Interviewer: The target is the carboxypeptidase-like regulatory domain-containing protein from Hymenobacter, and the binder is a nanobody.
Target sequence: MSPSMSQMNTFLLLLALVLSLGTAHGQPTRILTGRLLDDRLEVVPRANIYARDTILIGTTDLEGYFKLDVPVTTTTLHFTAIGYEVTTLKLSRECVNLEVLLLLASTHDFMSVRRVNRQEFKRFKHLPQLYQQAYEKGLFKSRAPCASPFFTNWVPRPANR
Starting binder sequence: EVQLVESGGGLVQPGGSLRLSCAASDYNFNIYIAGWYRQAPGKGREFVAAIRFPGRTLYADSVKGRFTISRDNSKNTVYLQMNSLRAEDTAVYYCAAPPPGSTTYDYWGQGTQVTVSS

The two are predicted to dock like this:
């Protein structure tokens, strides 16, 4: 005896439900929160936050706060706003509260290319003092970032080979 | 393996224009910073221009106002528009990029020849 049309419809509905459940297993994500300040410890509202090079994943609010929902495989984030240098963070699995500083972009007028790199590196090396000051003012919750910022030269040296 | 491939070089008269392209493969091309270098015969490599995410640029003094670096994210490609070319711009032009978080340019293309001659 052949299955009835009702039994076939029930089977097709269960099969579709199983397929839907299988496709609902997306990549795990996690929530990252934090605050963005500049190098004068002022809030940076409406800054853009990127992952995976150019994917915009969030912005800062009027008080510099942000909340992100990112795949757990995300390894870097980029914070940018008009008038500022980019700040790039290397993420760790343990760090979920990101406290981020942007450095005001400087002009490079009248500077040699070599001096540009040196000036930018000095500003990067000053970040720990700024984090400490933001903490002392109650603007950040930690004395040092749990996600490491890193420096990229404007004018990279060629690899010696 | 990561590859950077330059194209668009050639022979051009003084005052002319060329547009160089650099396409990346096997690499989410580091759009944090990518750069152009050039090497004239008998000279070392010289910085020309760099672009960093999301579009901030820096130029060598010798090319400011004449050259423009740009990027097309949809094509994973960086460009160098060269206008008002001069004989001293004659060189092999190289595209370069660092690994994320590196302070050195470890990735280089094979170069494209630009010759400015009447």
């Amino acid at each position: 005896m052949s299955p009835s049309m009702s039994q076939m419809n029930t089977f097709l509905l269960l099969l579709a439900l199983v397929l839907s459940l299988g496709t609902a297993h997306g990549q795990p994500t996690r929530i990252l929160t934090g605050r963005l300040l500049d190098d004068r410890l002022e809030v940076v509202p409406r800054a853009n936050i990127y992952a995976r090079d150019t994917i915009l994943i969030g912005t800062t609010d009027l008080e510099g706060y942000f909340k992100l929902d990112v795949p757990v495989t995300t390894t870097t984030l980029h914070f940018t706003a008009i008038g500022y240098e980019v700040t790039t963070l290397k993420l760790s699995r343990e760090c979920v509260n990101l406290e981020v500083l942007l450095l005001l972009a400087s002009t490079h007028d009248f500077m040699s290319v070599r001096r540009v790199n040196r000036q930018e590196f000095k500003r990067f090396k000053h970040l720990p003092q700024l984090y400490q000051q933001a903490y002392e003012k109650g603007l950040f919750k930690s004395r040092a970032p749990c996600a490491s910022p890193f420096f990229t030269n404007w004018v990279p040296r060629p690899a010696n080979r | 393996e990561v590859q950077l491939v330059e194209s668009g070089g050639g022979l051009v008269q003084p005052g002319g224009s060329l547009r160089l392209s650099c396409a990346a493969s096997d690499y989410n091309f580091n759009i944090y910073i990518a750069g152009w270098y050039r090497q004239a015969p008998g000279k070392g490599r010289e910085f020309v221009a760099a672009i960093r995410f999301p579009g901030r640029t820096l130029y060598a003094d010798s090319v400011k106002g004449r050259f423009t670096i740009s990027r097309d994210n949809s094509k994973n490609t960086v460009y160098l528009q060269m206008n008002s070319l001069r004989a001293e711009d004659t060189a092999v032009y190289y595209c370069a990029a660092p690994p994320p978080g590196s302070t050195t340019y470890d990735y280089w293309g094979q170069g494209t020849q630009v010759t400015v001659s009447s």

Designer: Every structure and effect here is computed: a structure prediction model scores the interface, and no experiment has confirmed any of it.

Interviewer: The first trial makes two replacements, Y32T in CDR1 and R52M in CDR2. How does it fare?

Designer: The pair is predicted to destabilize the complex, so the starting design stays the incumbent. Y32 hydrogen-bonds to the target's H78 and packs against it, while R52 forms a salt bridge with the target's E85 and lies on W154. The variant's pose is too uncertain to read new contacts. Probably the loss of charge opposite E85 hurts, though Y32T may share the blame.

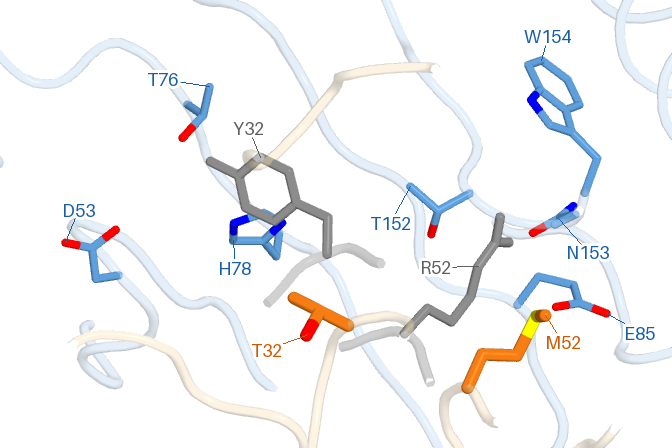
Y32T and R52M, with old side chains in gray, new ones in orange and target residues, including H78, E85 and W154, in blue. In every panel, a dashed line is a polar contact in that particular model; a bond that most other predictions lack is treated as absent in the text.

Interviewer: Next come L58P in CDR2 and P98N and P100L in CDR3.

Designer: Together they are predicted to destabilize the complex strongly, and none is kept. L58 packs on the target's V116 and W154, whereas P98 and P100 only graze T152 and F150. With no reliable pose, the cause stays open; one suspicion is that proline, smaller and more rigid than leucine, fills that greasy spot poorly.

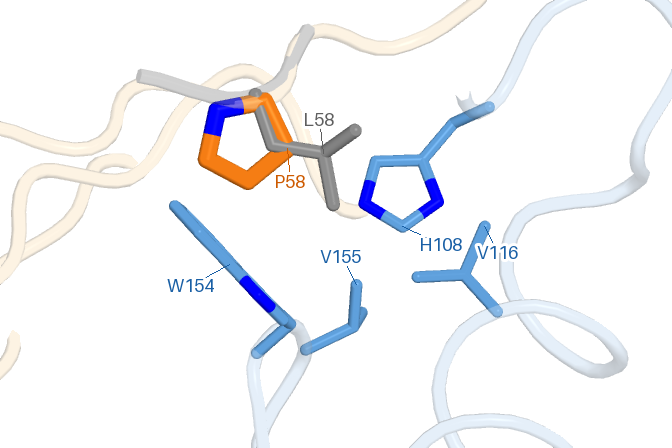
L58P laid onto the earlier design's pose, near target residues V116, W154 and V155.

Interviewer: What about R52Y with R56N, both in CDR2?

Designer: That combination, too, is expected to destabilize the complex by a wide margin, and the incumbent stands. Both arginines form salt bridges with the target's E85, and R56 also packs on A105 and W154. The new pose can't be trusted, but neither tyrosine nor asparagine carries a positive charge to answer that glutamate, which may be the trouble.

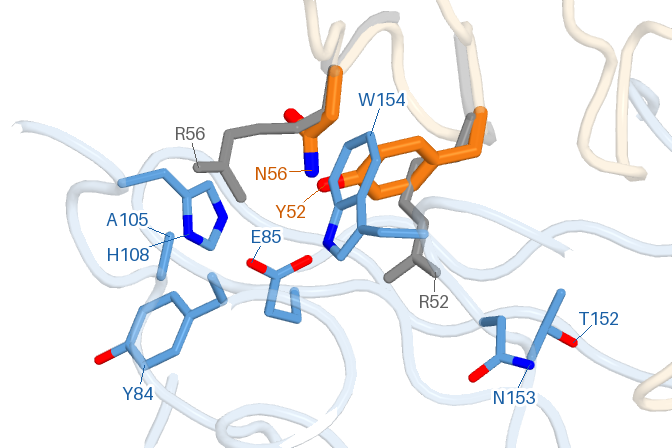
R52Y and R56N laid onto the earlier design's pose, near target residues E85, A105 and W154.

Interviewer: Now a single replacement in CDR3, P98R.

Designer: This one is predicted to stabilize the complex, and R98 is carried forward. P98 merely skims the target's T152; the arginine side chain hydrogen-bonds to the backbone of N153 and W154 and packs on P156. Elsewhere, Y32 gives up H78 for T54, and I33 loses W154. The likely gain is a long, polar arm that can hydrogen-bond where proline's side chain cannot.

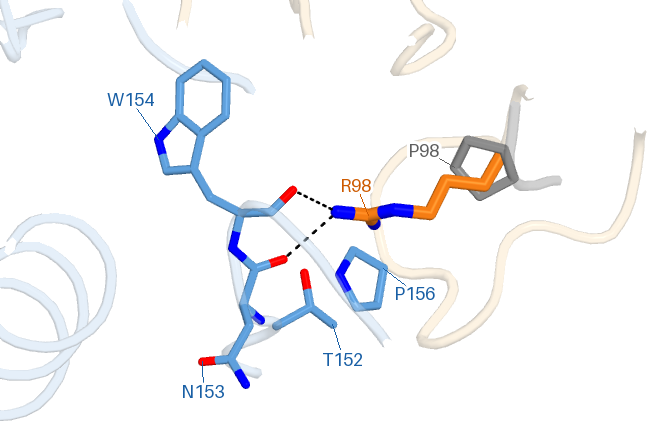
P98R in the new pose, with the old binder laid over it, beside target residues N153, W154 and P156.

Interviewer: On that incumbent, P54W and R56Y in CDR2?

Designer: A large predicted loss: the pair destabilizes the complex in the model, so P54 and R56 remain. W54 trades packing on the target's G83, Y84 and A105 for A81 and I82, plus a hydrogen bond to the backbone of A81. Y56 keeps A105 and S106 but loses salt bridges with E85 and E120. The missing charge is a plausible cause, though the trial can't separate the two changes.

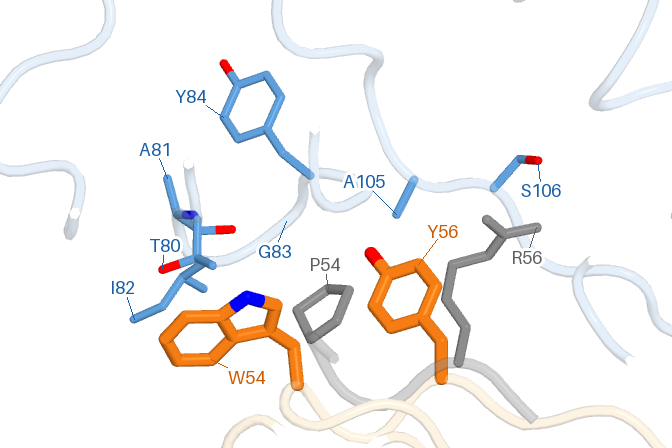
P54W and R56Y, near target residues A81, I82, G83, A105 and S106.

Interviewer: Then R52K and L58V in CDR2, with G101S in CDR3.

Designer: The trio is predicted to stabilize the complex, and all three become part of the incumbent. K52 keeps the salt bridges to the target's E85 and E120 and the packing on W154. V58 still covers V113, V116 and W154. The visible novelty is S101, which hydrogen-bonds to D53, something glycine has no side chain to do. That may help, but the credit can't be divided.

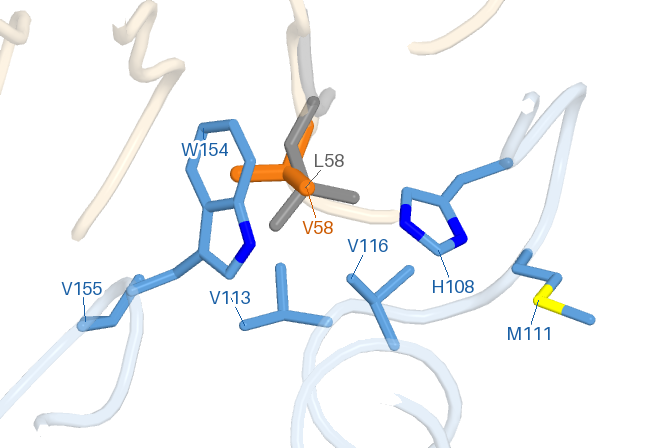
L58V, beside target residues V113, V116 and W154.

Interviewer: Does K52R, back to the starting residue, work alongside Y105L in CDR3?

Designer: No, the two are predicted to destabilize the complex, and K52 and Y105 stay. R52 holds the same target contacts as K52: E85, E120 and W154. L105 still packs on P156 but loses the hydrogen bond to the backbone of W154, as leucine's side chain can't form one. That looks the likelier weakness, without being proved.

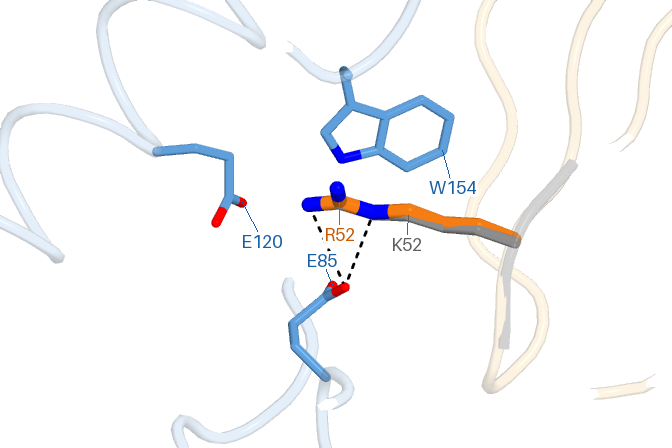
K52R, facing target residues E85, E120 and W154.

Interviewer: Three more together: R56Q in CDR2, R98F and P100S in CDR3.

Designer: The model expects them to destabilize the complex, and none is adopted. Q56 keeps much of its contact and hydrogen-bonds to the target's E85. F98 packs on T152 and P156 but gives up R98's hydrogen bonds to T152 and to the backbone of N153 and W154. S100 keeps H78 and loses V86. An aromatic ring can't replace arginine's hydrogen bonds, which may matter most here.

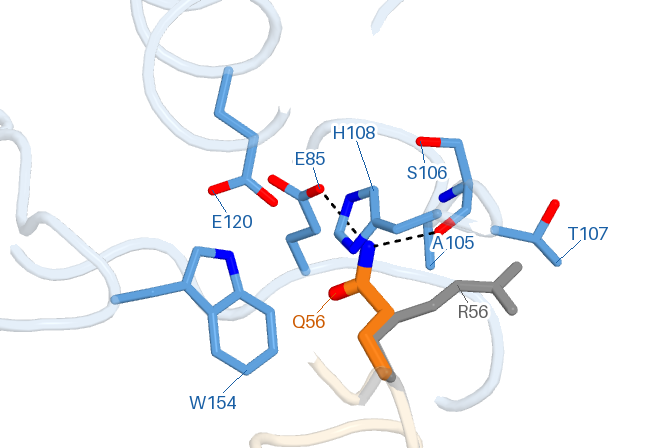
R56Q, near target residues E85, A105, S106 and W154.

Interviewer: K52L on its own?

Designer: Alone, it is still predicted to destabilize the complex, so the lysine stays. L52 drops the salt bridges to the target's E85 and E120 and the packing on W154, resting on N153 and V155 instead. Neighbouring R56 also loses A105 and the backbone of S106. Nothing else changes in the sequence, so the replacement itself is at fault, presumably because leucine has no charge to offer two acids.

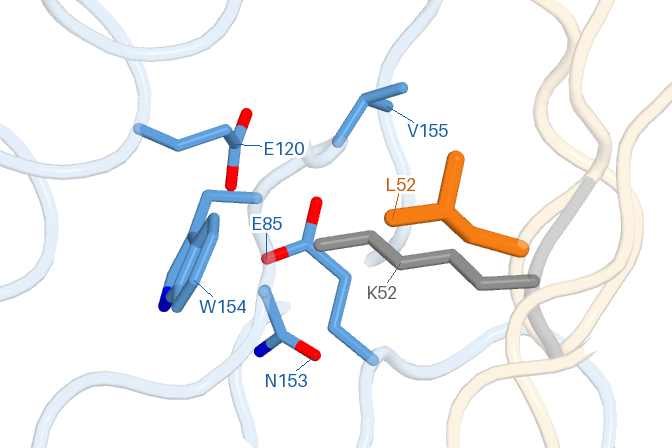
K52L, near target residues E85, E120, N153 and V155.

Interviewer: Consider R98G, S101G and Y105F, all in CDR3.

Designer: Another predicted destabilization, and the incumbent is unchanged. G98 has no lasting contact with the target, and G101 loses the hydrogen bond to D53. F105 keeps its packing on P156 and gains a backbone-to-backbone hydrogen bond with R157, but not Y105's bond to the backbone of W154. The common thread is lost hydrogen-bonding side chains, though their separate costs are unknown.

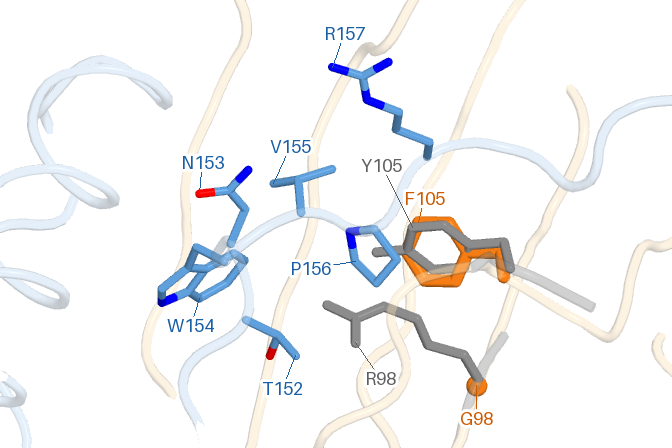
R98G and Y105F, near target residues N153, W154, P156 and R157.

Interviewer: T57G and Y59K sit at the edge of CDR2. What happens there?

Designer: The complex is predicted to be destabilized, and both originals stay. Yet the contacts don't explain it: position 57 only brushes the target's W154, and position 59 only brushes V113, before and after. R56 does lose its packing on W154, while N28 gains Y50.

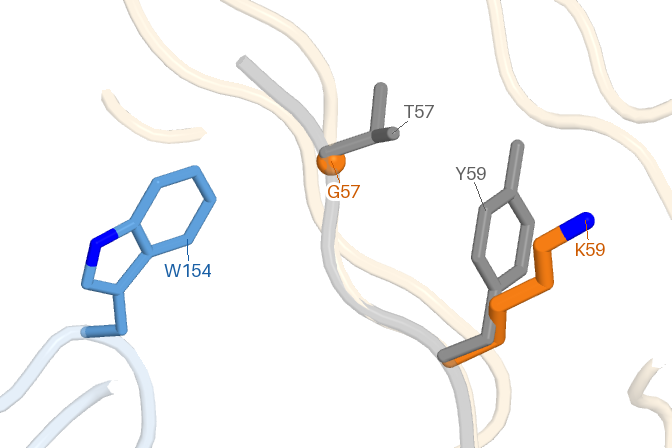
T57G and Y59K, with target residue W154 nearby.

Interviewer: And R56K in CDR2 with T104S in CDR3?

Designer: These are predicted to stabilize the complex, and both are carried forward. K56 forms salt bridges with the target's E85 and E120, hydrogen-bonds to H108 and packs on A105 and W154. It gives up S106 and sits near R123, a like charge. S104 grazes P156 just as T104 does. Lysine's positive charge suits the two acids, but arginine has that charge too, so the reason for the gain is uncertain.

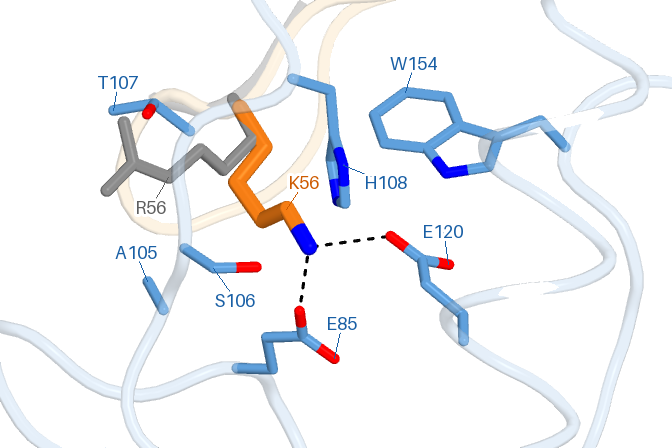
R56K, among target residues E85, H108, E120 and W154.

Interviewer: Now D26W in CDR1 and Y105K in CDR3.

Designer: Here the model sees a severe destabilization, and neither is kept. W26 has only a fleeting touch on the target's T54, where D26 packs. K105 finds no steady partner, losing both P156 and the bond to the backbone of W154. I33 and Y37 pick up some packing, evidently not enough. Lysine lacks tyrosine's ring to lie on a proline, a possible part of the loss.

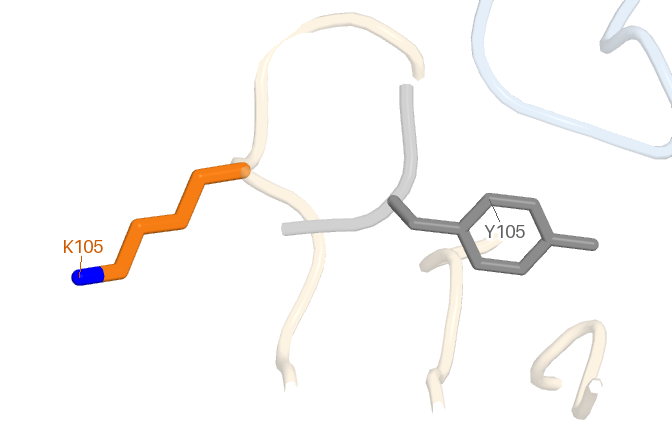
Y105K in the new pose, with the old binder laid over it and no target residue close enough to draw.

Interviewer: I51F and K52Q in CDR2, plus R98S in CDR3?

Designer: The set is predicted to destabilize the complex heavily, leaving the incumbent in place. I51 only skims the target's W154, but K52 bridges to E120, and R98 hydrogen-bonds to T152 and the backbone of N153 and W154. The variant's pose is unreliable. Two positive charges disappear at once, which could well be costly, but F51 can't be excluded.

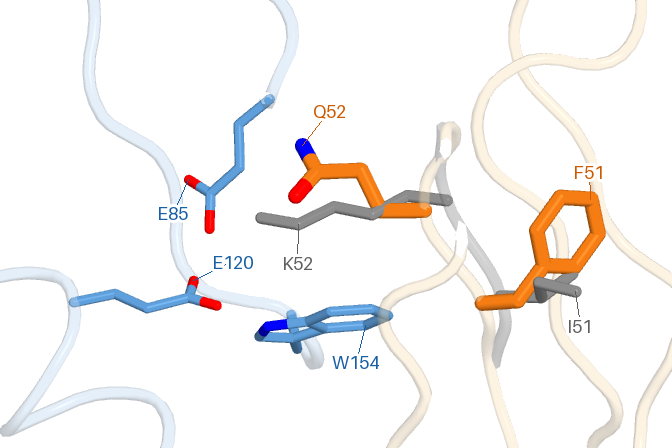
I51F and K52Q laid onto the earlier design's pose, near target residues E85, E120 and W154.

Interviewer: What if K56R returns, with P100S and T103S in CDR3?

Designer: A strong destabilization is predicted, and K56, P100 and T103 all stay. R56 keeps the salt bridges to the target's E85 and E120, so lost charge isn't the explanation. S100 swaps packing on H78 and V86 for hydrogen bonds to T88 and, through its own backbone, T152. S103 loses F150. Smaller, more polar serines probably cover the greasy patches less well.

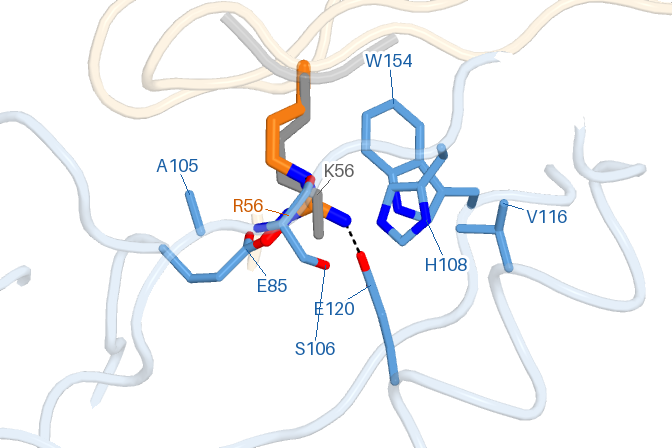
K56R, near target residues E85, S106, H108 and E120.

Interviewer: F53L in CDR2, with R98T and P99L in CDR3?

Designer: Large again, and unfavourable: the trio is predicted to destabilize the complex, and the incumbent holds. F53 packs on the target's T80, A81 and V86; L53 manages only passing touches on Y84, E85 and A105. T98 loses all of R98's hydrogen bonds, while L99 keeps D53. A smaller, non-aromatic side chain at 53 and a shorter one at 98 are both credible causes.

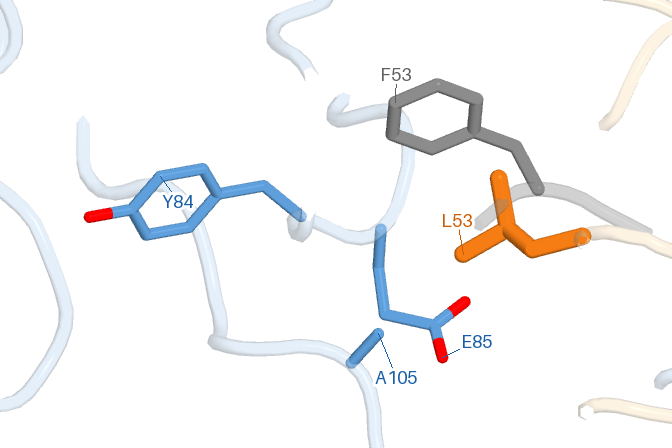
F53L in the new pose, with the old binder laid over it, near target residues Y84, E85 and A105.

Interviewer: Finally for CDR3, R98F and P100S without any change at position 56?

Designer: They are predicted to destabilize the complex by a large margin, so R98 and P100 remain. F98 packs on the target's P156 but makes none of arginine's hydrogen bonds. S100 hydrogen-bonds to H78 and, through its backbone, to T152, yet loses its packing on V86. D26 and N28 also let go of T54. Swapping arginine's polar reach for a greasy ring seems a poor exchange, though P100S may contribute.

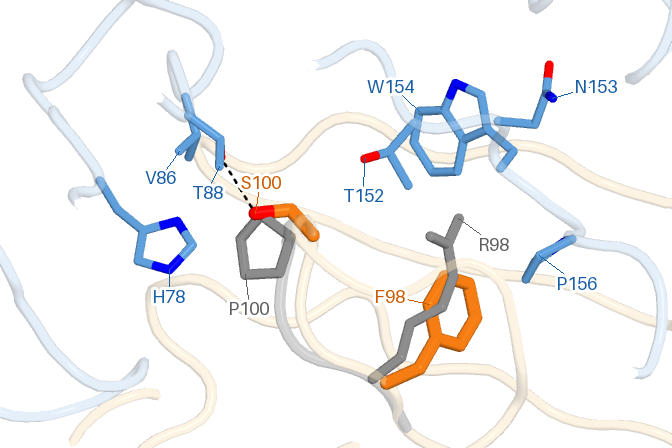
R98F and P100S, near target residues H78, V86, T152, W154 and P156.

Interviewer: Which design stands as the overall best?

Designer: The incumbent carrying R52K, R56K, L58V, P98R, G101S and T104S. It is predicted to be far more stable in complex than the starting design.
Final binder sequence: EVQLVESGGGLVQPGGSLRLSCAASDYNFNIYIAGWYRQAPGKGREFVAAIKFPGKTVYADSVKGRFTISRDNSKNTVYLQMNSLRAEDTAVYYCAARPPSSTSYDYWGQGTQVTVSS

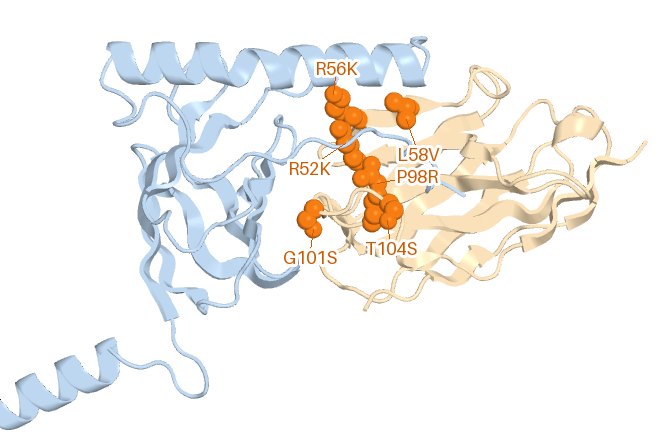
The whole final complex, with the target in pale blue, the binder in pale orange and the side chains that differ from the start as orange spheres.

Interviewer: So what does this target want from a binder?

Designer: The predictions favor positive charge at binder positions 52 and 56, facing the target's E85 and E120. K52L makes the case alone at 52; at 56, uncharged replacements lose only in company. Position 98 wants arginine, reaching T152 and the backbone of N153 and W154: P98R gains by itself, and every later replacement of R98 falls within a losing set.

The rest is more tentative. Tyrosine at 105 pairs packing on P156 with a hydrogen bond, and leucine, phenylalanine and lysine all lose there, always with other changes. Phenylalanine at 53 and proline at 100 cover V86 and its neighbours, while valine or leucine at 58 suits V113, V116 and W154. Serine at 101 can reach D53. Avoid stripping charge from 52 or 56, shortening 98, or putting serine at 100, and remember that T57G with Y59K loses for no visible reason.